# Side-chain swaps in a minibinder against phosphoglycerate mutase-like protein 1

Target, phosphoglycerate mutase-like protein 1 from rosids (possibly a single domain): MGSLISLAPAQPQRYQSVVVMRHGERMDNFVESWLSKAARPWDPPLFDDGHSRSFRTGMELRTQLGYPIHRVIVSPFLRCVETASEVASALCAIDENSDAASIEYGLCEMFNNVAIRTPPENKDQWGFKLPEIQSKLQAGTVDPEYEPVFQKLPKWGETSSDARARYERVIHALADKYPSENLLLITHGEGLRATVSTFLNGTKIRKVEYCAYVKLQRQVTPKEDNTFTAGKFDVVSHHGYLLRNDDA

Starting minibinder, 69 residues: MSEQEKLVEKLLKAKNAEEILDQAVGQYEDDIPFWEEVVALLKKEPPTPKVELIISVLESVIEHAKKDQ

Folding the sequences together gives this model.
Amino acid sequence: MGSLISLAPAQPQRYQSVVVMRHGERMDNFVESWLSKAARPWDPPLFDDGHSRSFRTGMELRTQLGYPIHRVIVSPFLRCVETASEVASALCAIDENSDAASIEYGLCEMFNNVAIRTPPENKDQWGFKLPEIQSKLQAGTVDPEYEPVFQKLPKWGETSSDARARYERVIHALADKYPSENLLLITHGEGLRATVSTFLNGTKIRKVEYCAYVKLQRQVTPKEDNTFTAGKFDVVSHHGYLLRNDDA
Amino acid sequence: MSEQEKLVEKLLKAKNAEEILDQAVGQYEDDIPFWEEVVALLKKEPPTPKVELIISVLESVIEHAKKDQ
């Protein structure tokens, strides 16, 4: 009876998964005229293919995980917000679990002229307005109790090392804040690269696709005092990139 | 062809080089000798606005890599 029937849960409550995903196709890479007309050229929306890919990736992710995603946390950049909206819609289309969605500045792009080619002249005026951004995620699904890890946008002039430290900190902080929840973090290519490097012994990746993602998993053991202990994160699966040593 | 020459060819042929730059920066990161050769190759090209922009981005990569030591 015991050994042929799984006595372990199909979705072990003692495991926490964190999925880190790059946004979909961005408008400015596919529509040349968009950039010349944009008031906020650093903040393009998704291109049409980006909407489709984001929804499709959400459907595929739902099938692959075997567990629900309880919380979506996303960079304030419009392309990330729109990716999160499409993925969340796909996740809910199969199962009516309500996914709380929250904006997190720690998930922002790397804040330098390597990653952001068209910054504002005044680096204090990026124009992110949280109520407006949150309205694009879905009215009534915003968690009013969410306390952000980073209260401000990164300072302009981040090095790659600065950005990687930020991504590592925000991933651990979010995971520790919600130890009984599986998380989806929507960010940028550098956030995905930093995640793989951090949790897979400095491993480099390449040919990173739009909506590429990595799945992290750790053991979480609740304690009697409503605290927990946790193991280290392992990279357990990925989609949409190659390890650096793979051929073209 | 060297990897640097392959990258320069891809950048020059692309209508929008931004995704190619993003991928390359993520792949080669703080490899200063690599980036210095890529910049040198690009400086042999006609100084179109596209070429000048790519050089500016890569010089910033080199600058940040030197600071990140």

The site on the target is largely polar. A loop carries Asn112, Asn113, the hydrophobic Val114 and Arg117, a strand presents Arg206 and Lys207, and the stretch from Thr159 to Ser161 offers hydroxyl groups. The binder faces them mainly with helices 2 and 4.

All structures and all effects on binding are computed, not measured. Each round modifies the best design so far, called the reference.

## Round 1: Glu18Asn/Gln23Asp

In helix 2, Glu18 forms a salt bridge with target Arg117 but lies near the like charge of target Asp28. Gln23 hydrogen-bonds to the target's Arg193 and Val208 backbone. Glu18Asn/Gln23Asp is expected to improve binding greatly, and becomes the reference.

Asn18 hydrogen-bonds to target Asn29 and Arg117, while Asp23 pairs with target Lys207. Relief of repulsion and the new salt bridge may both help, but their shares cannot be separated.

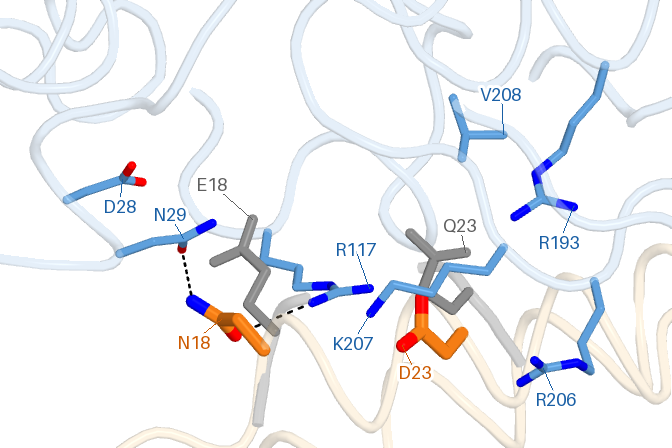
Glu18Asn/Gln23Asp, with old side chains in gray, new ones in orange, and target residues including Asp28, Asn29, Arg117 and Lys207 in blue. In every panel, a dashed line is a polar contact in that particular model; only those that persist from model to model count as bonds in the text.

## Round 2: Val25Glu

Val25, in helix 2, only grazes target Val114. Against the reference, the Val25Glu variant is predicted to bind far more weakly.

Glu25 gains a salt bridge to target Arg117, but the binder's Asn18 backbone loses its hydrogen bond to that arginine. The ion pair probably cannot repay this disturbance and the cost of placing a charge near a hydrophobic side chain.

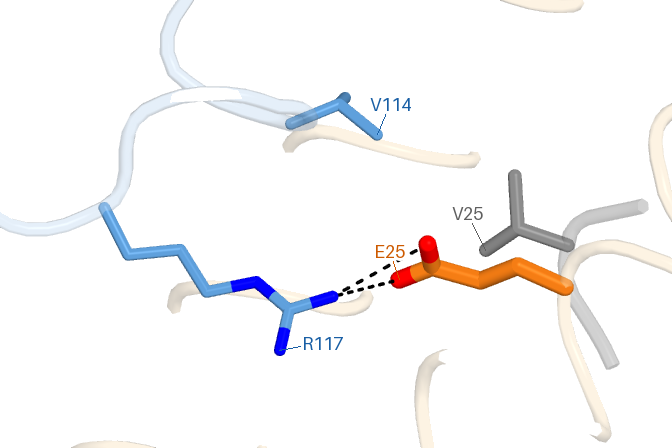
Val25Glu with target Val114 and Arg117.

## Round 3: Glu3Lys/Ala17Ile

Neither Glu3 in helix 1 nor Ala17 in helix 2 makes lasting contact with the target. Glu3Lys/Ala17Ile is computed to be affinity-enhancing, and both swaps are carried forward.

The new residues make no lasting contact either, so the interface contacts do not explain the gain.

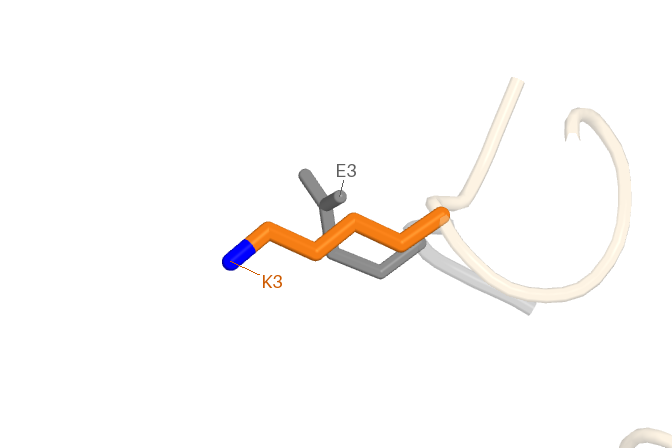
Glu3Lys, with no target residue near enough to draw.

## Round 4: Ser60Thr

Ser60, in helix 4, hydrogen-bonds to target Asn113. Ser60Thr is expected to strengthen binding, and joins the reference.

Threonine keeps the hydrogen bond and also rests against target Asn113 and Val114. Its extra methyl group probably improves the fit without sacrificing the hydroxyl.

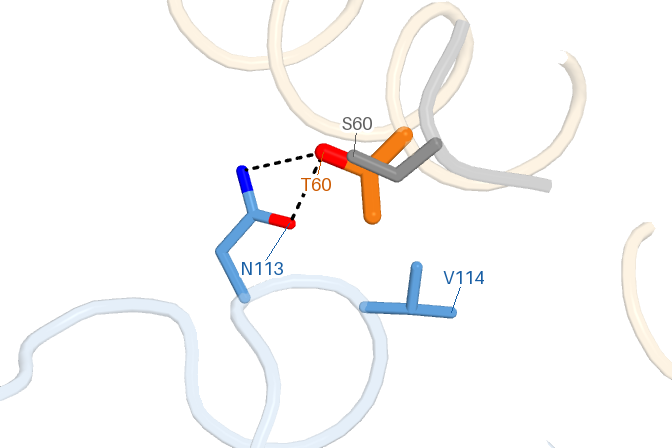
Ser60Thr with target Asn113 and Val114.

## Round 5: Asn16Ser/Val57Ile

Asn16, in a binder loop, hydrogen-bonds to the backbone of target Asp28, and Val57 in helix 4 lies against target Val114. The double variant is predicted to bind more weakly than the reference.

Ser16 merely brushes target Asn29, while Ile57 touches target Val114 and Arg117. Binder Asp23 switches from target Lys207 to Arg206. Either the lost hydrogen bond or the added bulk could be responsible.

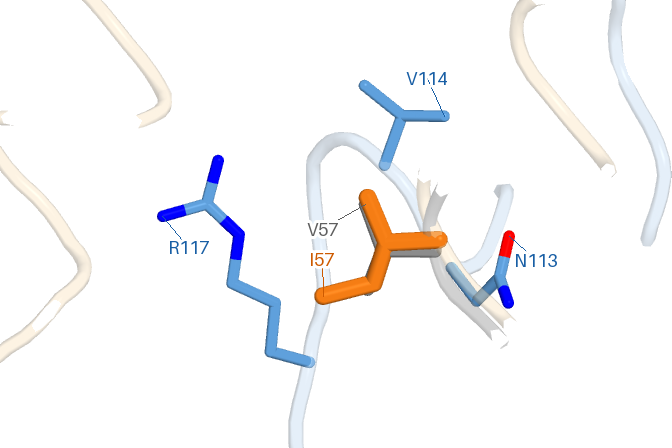
Val57Ile with target Asn113, Val114 and Arg117.

## Round 6: Lys67Thr

Lys67, late in helix 4, makes glancing contact with target Thr159. Lys67Thr is modelled as affinity-neutral, and the reference stands.

Thr67 has no steady partner, although binder Lys15 now meets target Glu32. The original contact appears to contribute little.

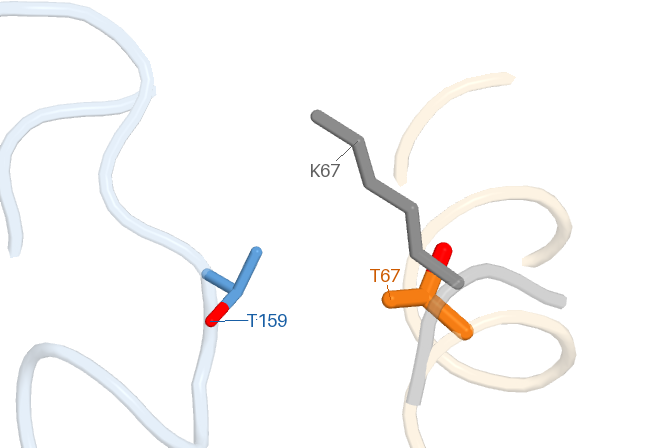
Lys67Thr with target Thr159.

## Round 7: Asp23Gly/Val57Leu

Binder Asp23 pairs with target Lys207, and binder Val57 contacts target Val114. Asp23Gly/Val57Leu is expected to weaken binding severely.

Gly23 loses the salt bridge, Leu57 trades target Val114 for Asn113 and Arg117, and binder Gln27 and Ser56 also lose contacts. Glycine may loosen helix 2, and leucine may fit poorly in valine's place, but neither swap is tested alone.

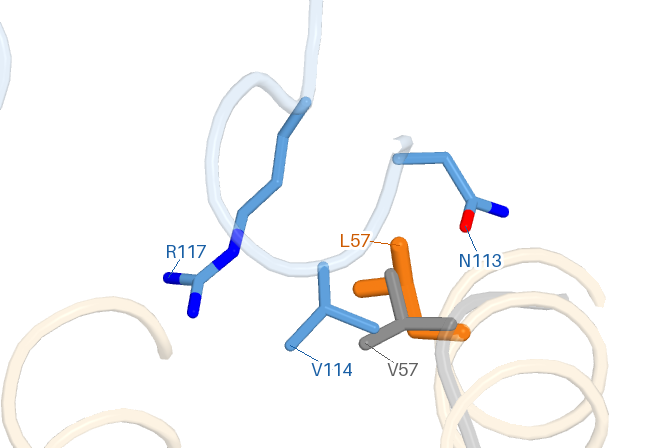
Val57Leu with target Asn113, Val114 and Arg117.

## Round 8: Gln27Trp/His64Tyr

Gln27, in helix 2, lies along target Arg206 and hydrogen-bonds through its backbone to target Arg244. His64, in helix 4, touches target Asn112 and Thr159. Compared with the reference, this variant has weaker predicted binding.

Trp27 stays on target Arg206 but loses the backbone bond. Tyr64 retains histidine's partners and adds a hydrogen bond to the backbone of target Gly157. One or both larger rings may be hard to accommodate.

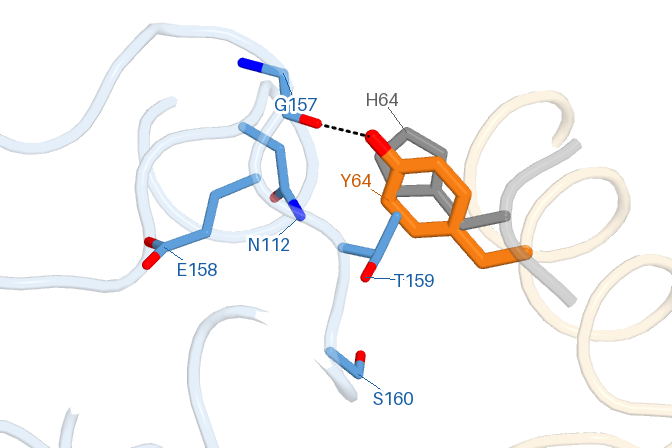
His64Tyr with target Asn112, Gly157 and Thr159.

## Round 9: Asp68Ala

Asp68, at the end of helix 4, hydrogen-bonds to target Ser161. The prediction for Asp68Ala is affinity-neutral, and the swap is not kept.

Alanine makes no lasting contact. The hydrogen bond is probably worth little, as is common where water can replace a polar partner.

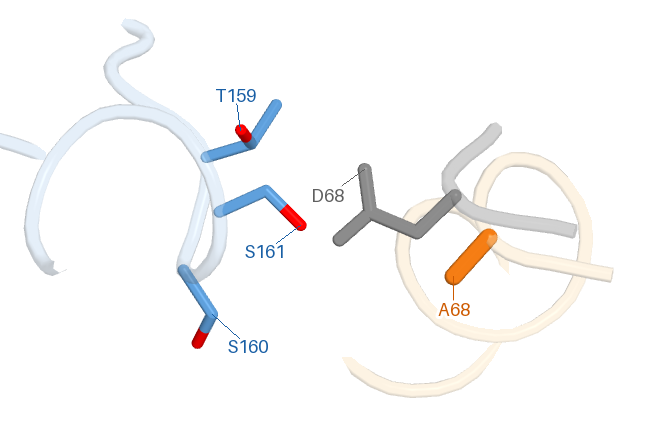
Asp68Ala with target Thr159, Ser160 and Ser161.

## Round 10: Gln27Glu/Thr48Ser

Binder Gln27 contacts target Arg206 and Arg244, whereas Thr48, in a binder loop, has no steady target partner. Gln27Glu/Thr48Ser is expected to leave binding about as it is, so the reference remains.

Glu27 keeps both contacts and adds a salt bridge to target Arg206, while Ser48 stays unengaged. The cost of stripping water from the charges may cancel their attraction.

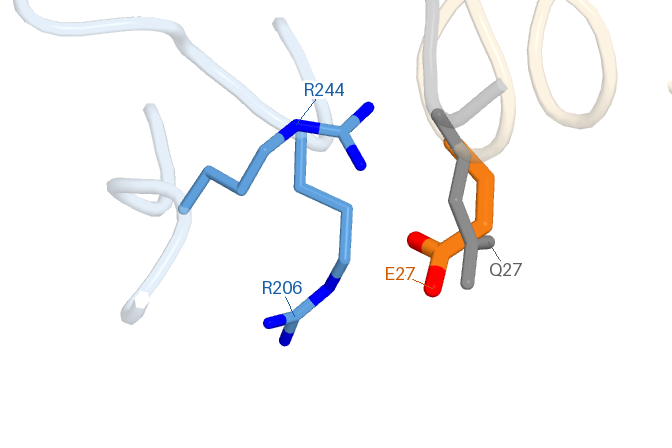
Gln27Glu with target Arg206 and Arg244.

## Round 11: Asp22Glu

Asp22, in helix 2, forms a salt bridge with target Arg117. The Asp22Glu variant is computed to bind less tightly than the reference.

Glutamate pairs with the target's Arg22 instead, and the binder's Asn18 backbone loses its bond to target Arg117. Since the charge is unchanged, the likely cause is length: the extra methylene directs the carboxylate to another partner.

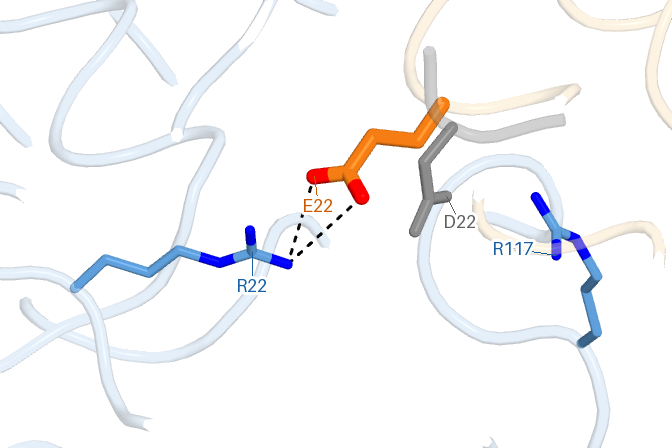
Asp22Glu with target Arg22 and Arg117.

## Round 12: Gln27Tyr/Asp68Gln

Binder Gln27 meets target Arg206 and Arg244, and binder Asp68 bonds to target Ser161. Gln27Tyr/Asp68Gln is predicted to be affinity-neutral and is not adopted.

Tyr27 lies against both arginines and preserves the backbone hydrogen bond, while Gln68 touches the serine without bonding to it. Both positions seem tolerant, although opposing effects could cancel.

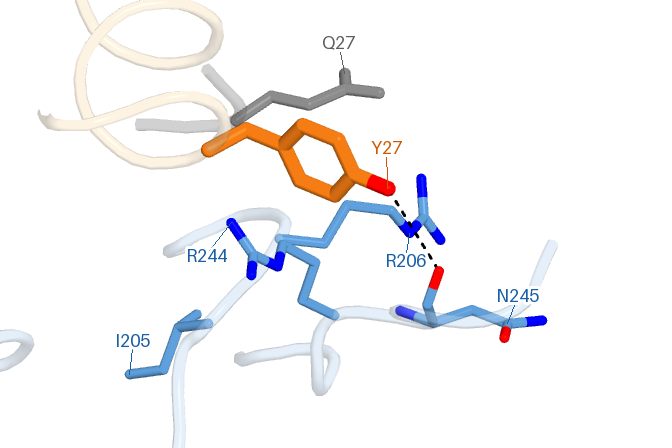
Gln27Tyr with target Ile205, Arg206, Arg244 and Asn245.

## Round 13: Thr60Ala/His64Glu

Binder Thr60 engages target Asn113 and Val114, and His64, one turn along, rests on target Asn112 and Thr159. Thr60Ala/His64Glu is expected to weaken binding greatly.

Ala60 still touches target Asn113 but loses the hydrogen bond and the valine contact. Glu64 bonds to target Ser160, yet binder Asp23, Val57 and Asp68 all lose interactions, suggesting a shifted interface. Round 4 makes the loss of threonine a plausible cause, though the new charge may contribute.

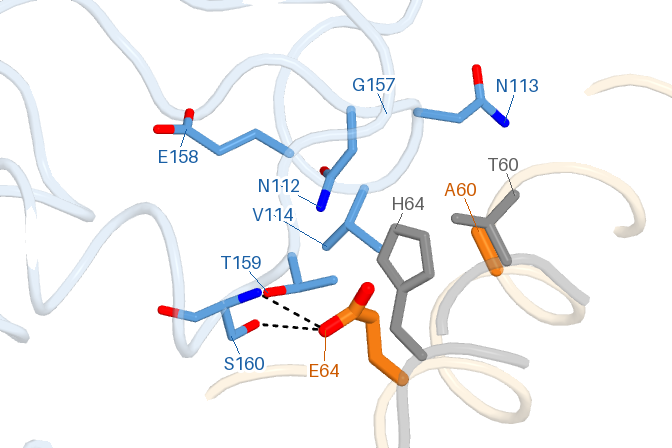
Thr60Ala/His64Glu with target Asn112, Asn113, Val114, Thr159 and Ser160.

## Round 14: Asp22Glu/Asp23Gln

The binder's adjacent aspartates pair with target Arg117 and Lys207, respectively. Set against the reference, the Asp22Glu/Asp23Gln variant is modelled as the weaker binder.

Glu22 again turns to target Arg22, now joined by binder Glu19. Gln23 recovers its original hydrogen bonds to target Arg193 and Val208. Given round 11, Asp22Glu could account for the decline by itself.

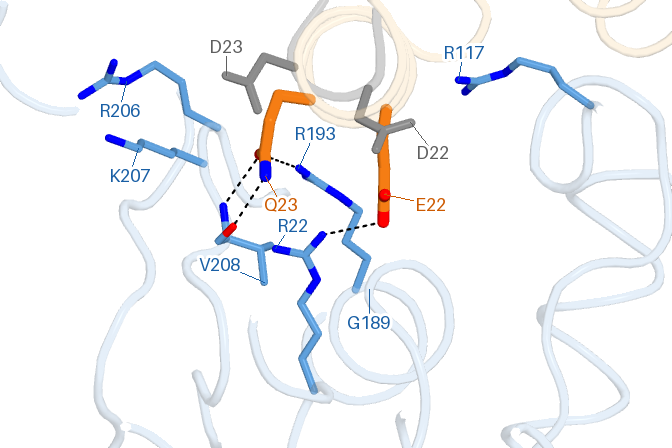
Asp22Glu/Asp23Gln with target Arg22, Arg117, Arg193, Lys207 and Val208.

## Round 15: Glu19Ser/Leu21Arg

In helix 2, Glu19 hydrogen-bonds to target Tyr210, and Leu21 leans on target Arg117. Glu19Ser/Leu21Arg is computed to be strongly affinity-reducing.

Ser19 has no steady partner. Arg21 pairs with target Glu190 but approaches the positive target Arg193, and binder Asp22 loses its salt bridge. Repulsion, disruption around target Arg117 and the missing tyrosine contact may each play a part.

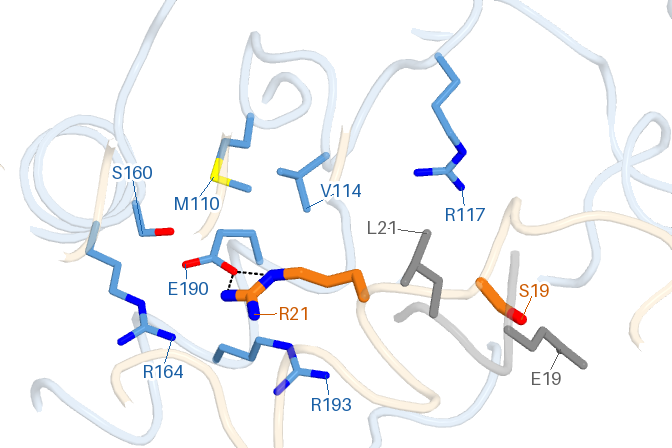
Glu19Ser/Leu21Arg, with the old binder overlaid on the new pose, near target Arg117, Glu190 and Arg193.

## Round 16: His64Gln

Binder His64 sits against target Asn112 and Thr159. His64Gln is expected to leave binding essentially unchanged, and histidine stays.

Gln64 keeps only the threonine contact, while binder Leu53 settles against target Arg117. The imidazole ring therefore seems dispensable.

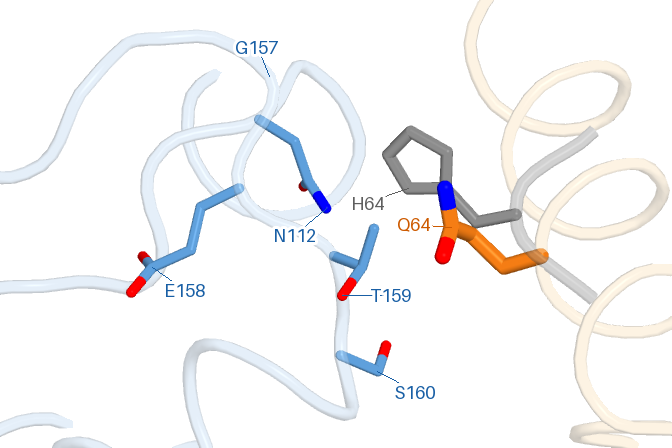
His64Gln with target Asn112 and Gly157 through Ser160.

## Round 17: Gln27Tyr/Leu53Ser

Binder Gln27 contacts target Arg206 and Arg244, while Leu53 in helix 4 just reaches target Arg117. The Gln27Tyr/Leu53Ser variant and the reference are predicted to bind about equally, so neither swap is kept.

Tyr27 rests on target Arg206 and Arg244 and hydrogen-bonds to target Asp247. Ser53 makes no lasting contact. Leu53 is probably peripheral, and tyrosine again brings no evident advantage.

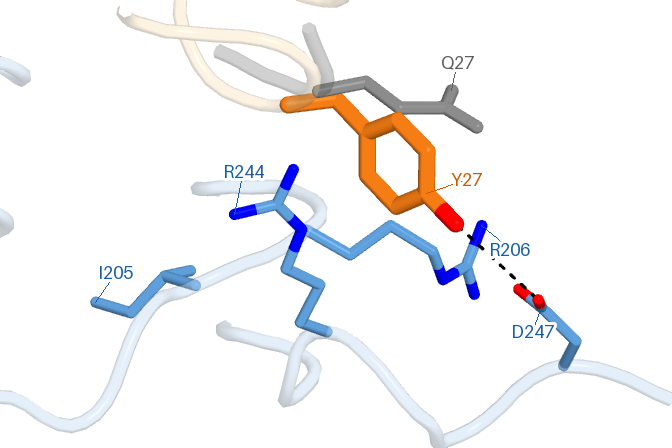
Gln27Tyr with target Ile205, Arg206, Arg244 and Asp247.

## The design with Glu3Lys/Ala17Ile/Glu18Asn/Gln23Asp/Ser60Thr

The best design combines the swaps of rounds 1, 3 and 4. It is predicted to bind far better than the start, and its interface is modelled with confidence.

Final sequence: MSKQEKLVEKLLKAKNINEILDDAVGQYEDDIPFWEEVVALLKKEPPTPKVELIISVLETVIEHAKKDQ

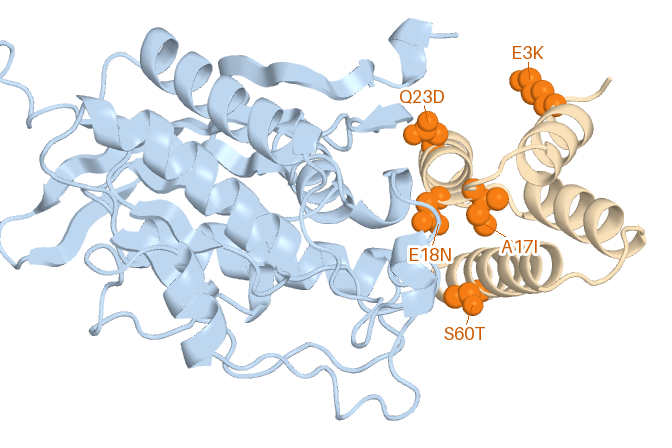
The final complex, with the target in pale blue, the binder in pale orange, and side chains that differ from the start as orange spheres.

## What this target wants from a binder

On helix 2, the predictions favor a close-fitting group around target Arg117: neutral, polar Asn18, hydrophobic Leu21 and short, acidic Asp22. Binder Glu19 and Asp23 extend the interface to target Tyr210 and Lys207. On helix 4, they favor compact, β-branched side chains, with Val57, Thr60 and the unvaried Val61 against target Val114, and Thr60 also hydrogen-bonding to target Asn113. Among these choices, only Asp22 and Thr60 are supported by single swaps.

Binder positions 53, 67 and 68 appear permissive. Position 27 accepts glutamine, glutamate or tyrosine, and position 64 histidine or glutamine.

The predictions disfavor glutamate at binder position 22 or 25. Paired swaps also suggest caution with serine at 16 or 19, arginine at 21, glycine at 23, tryptophan at 27, larger side chains at 57, alanine at 60, and tyrosine or glutamate at 64. Overall, they favor preserving the fit around target Asn113, Val114 and Arg117 over adding salt bridges that disturb it.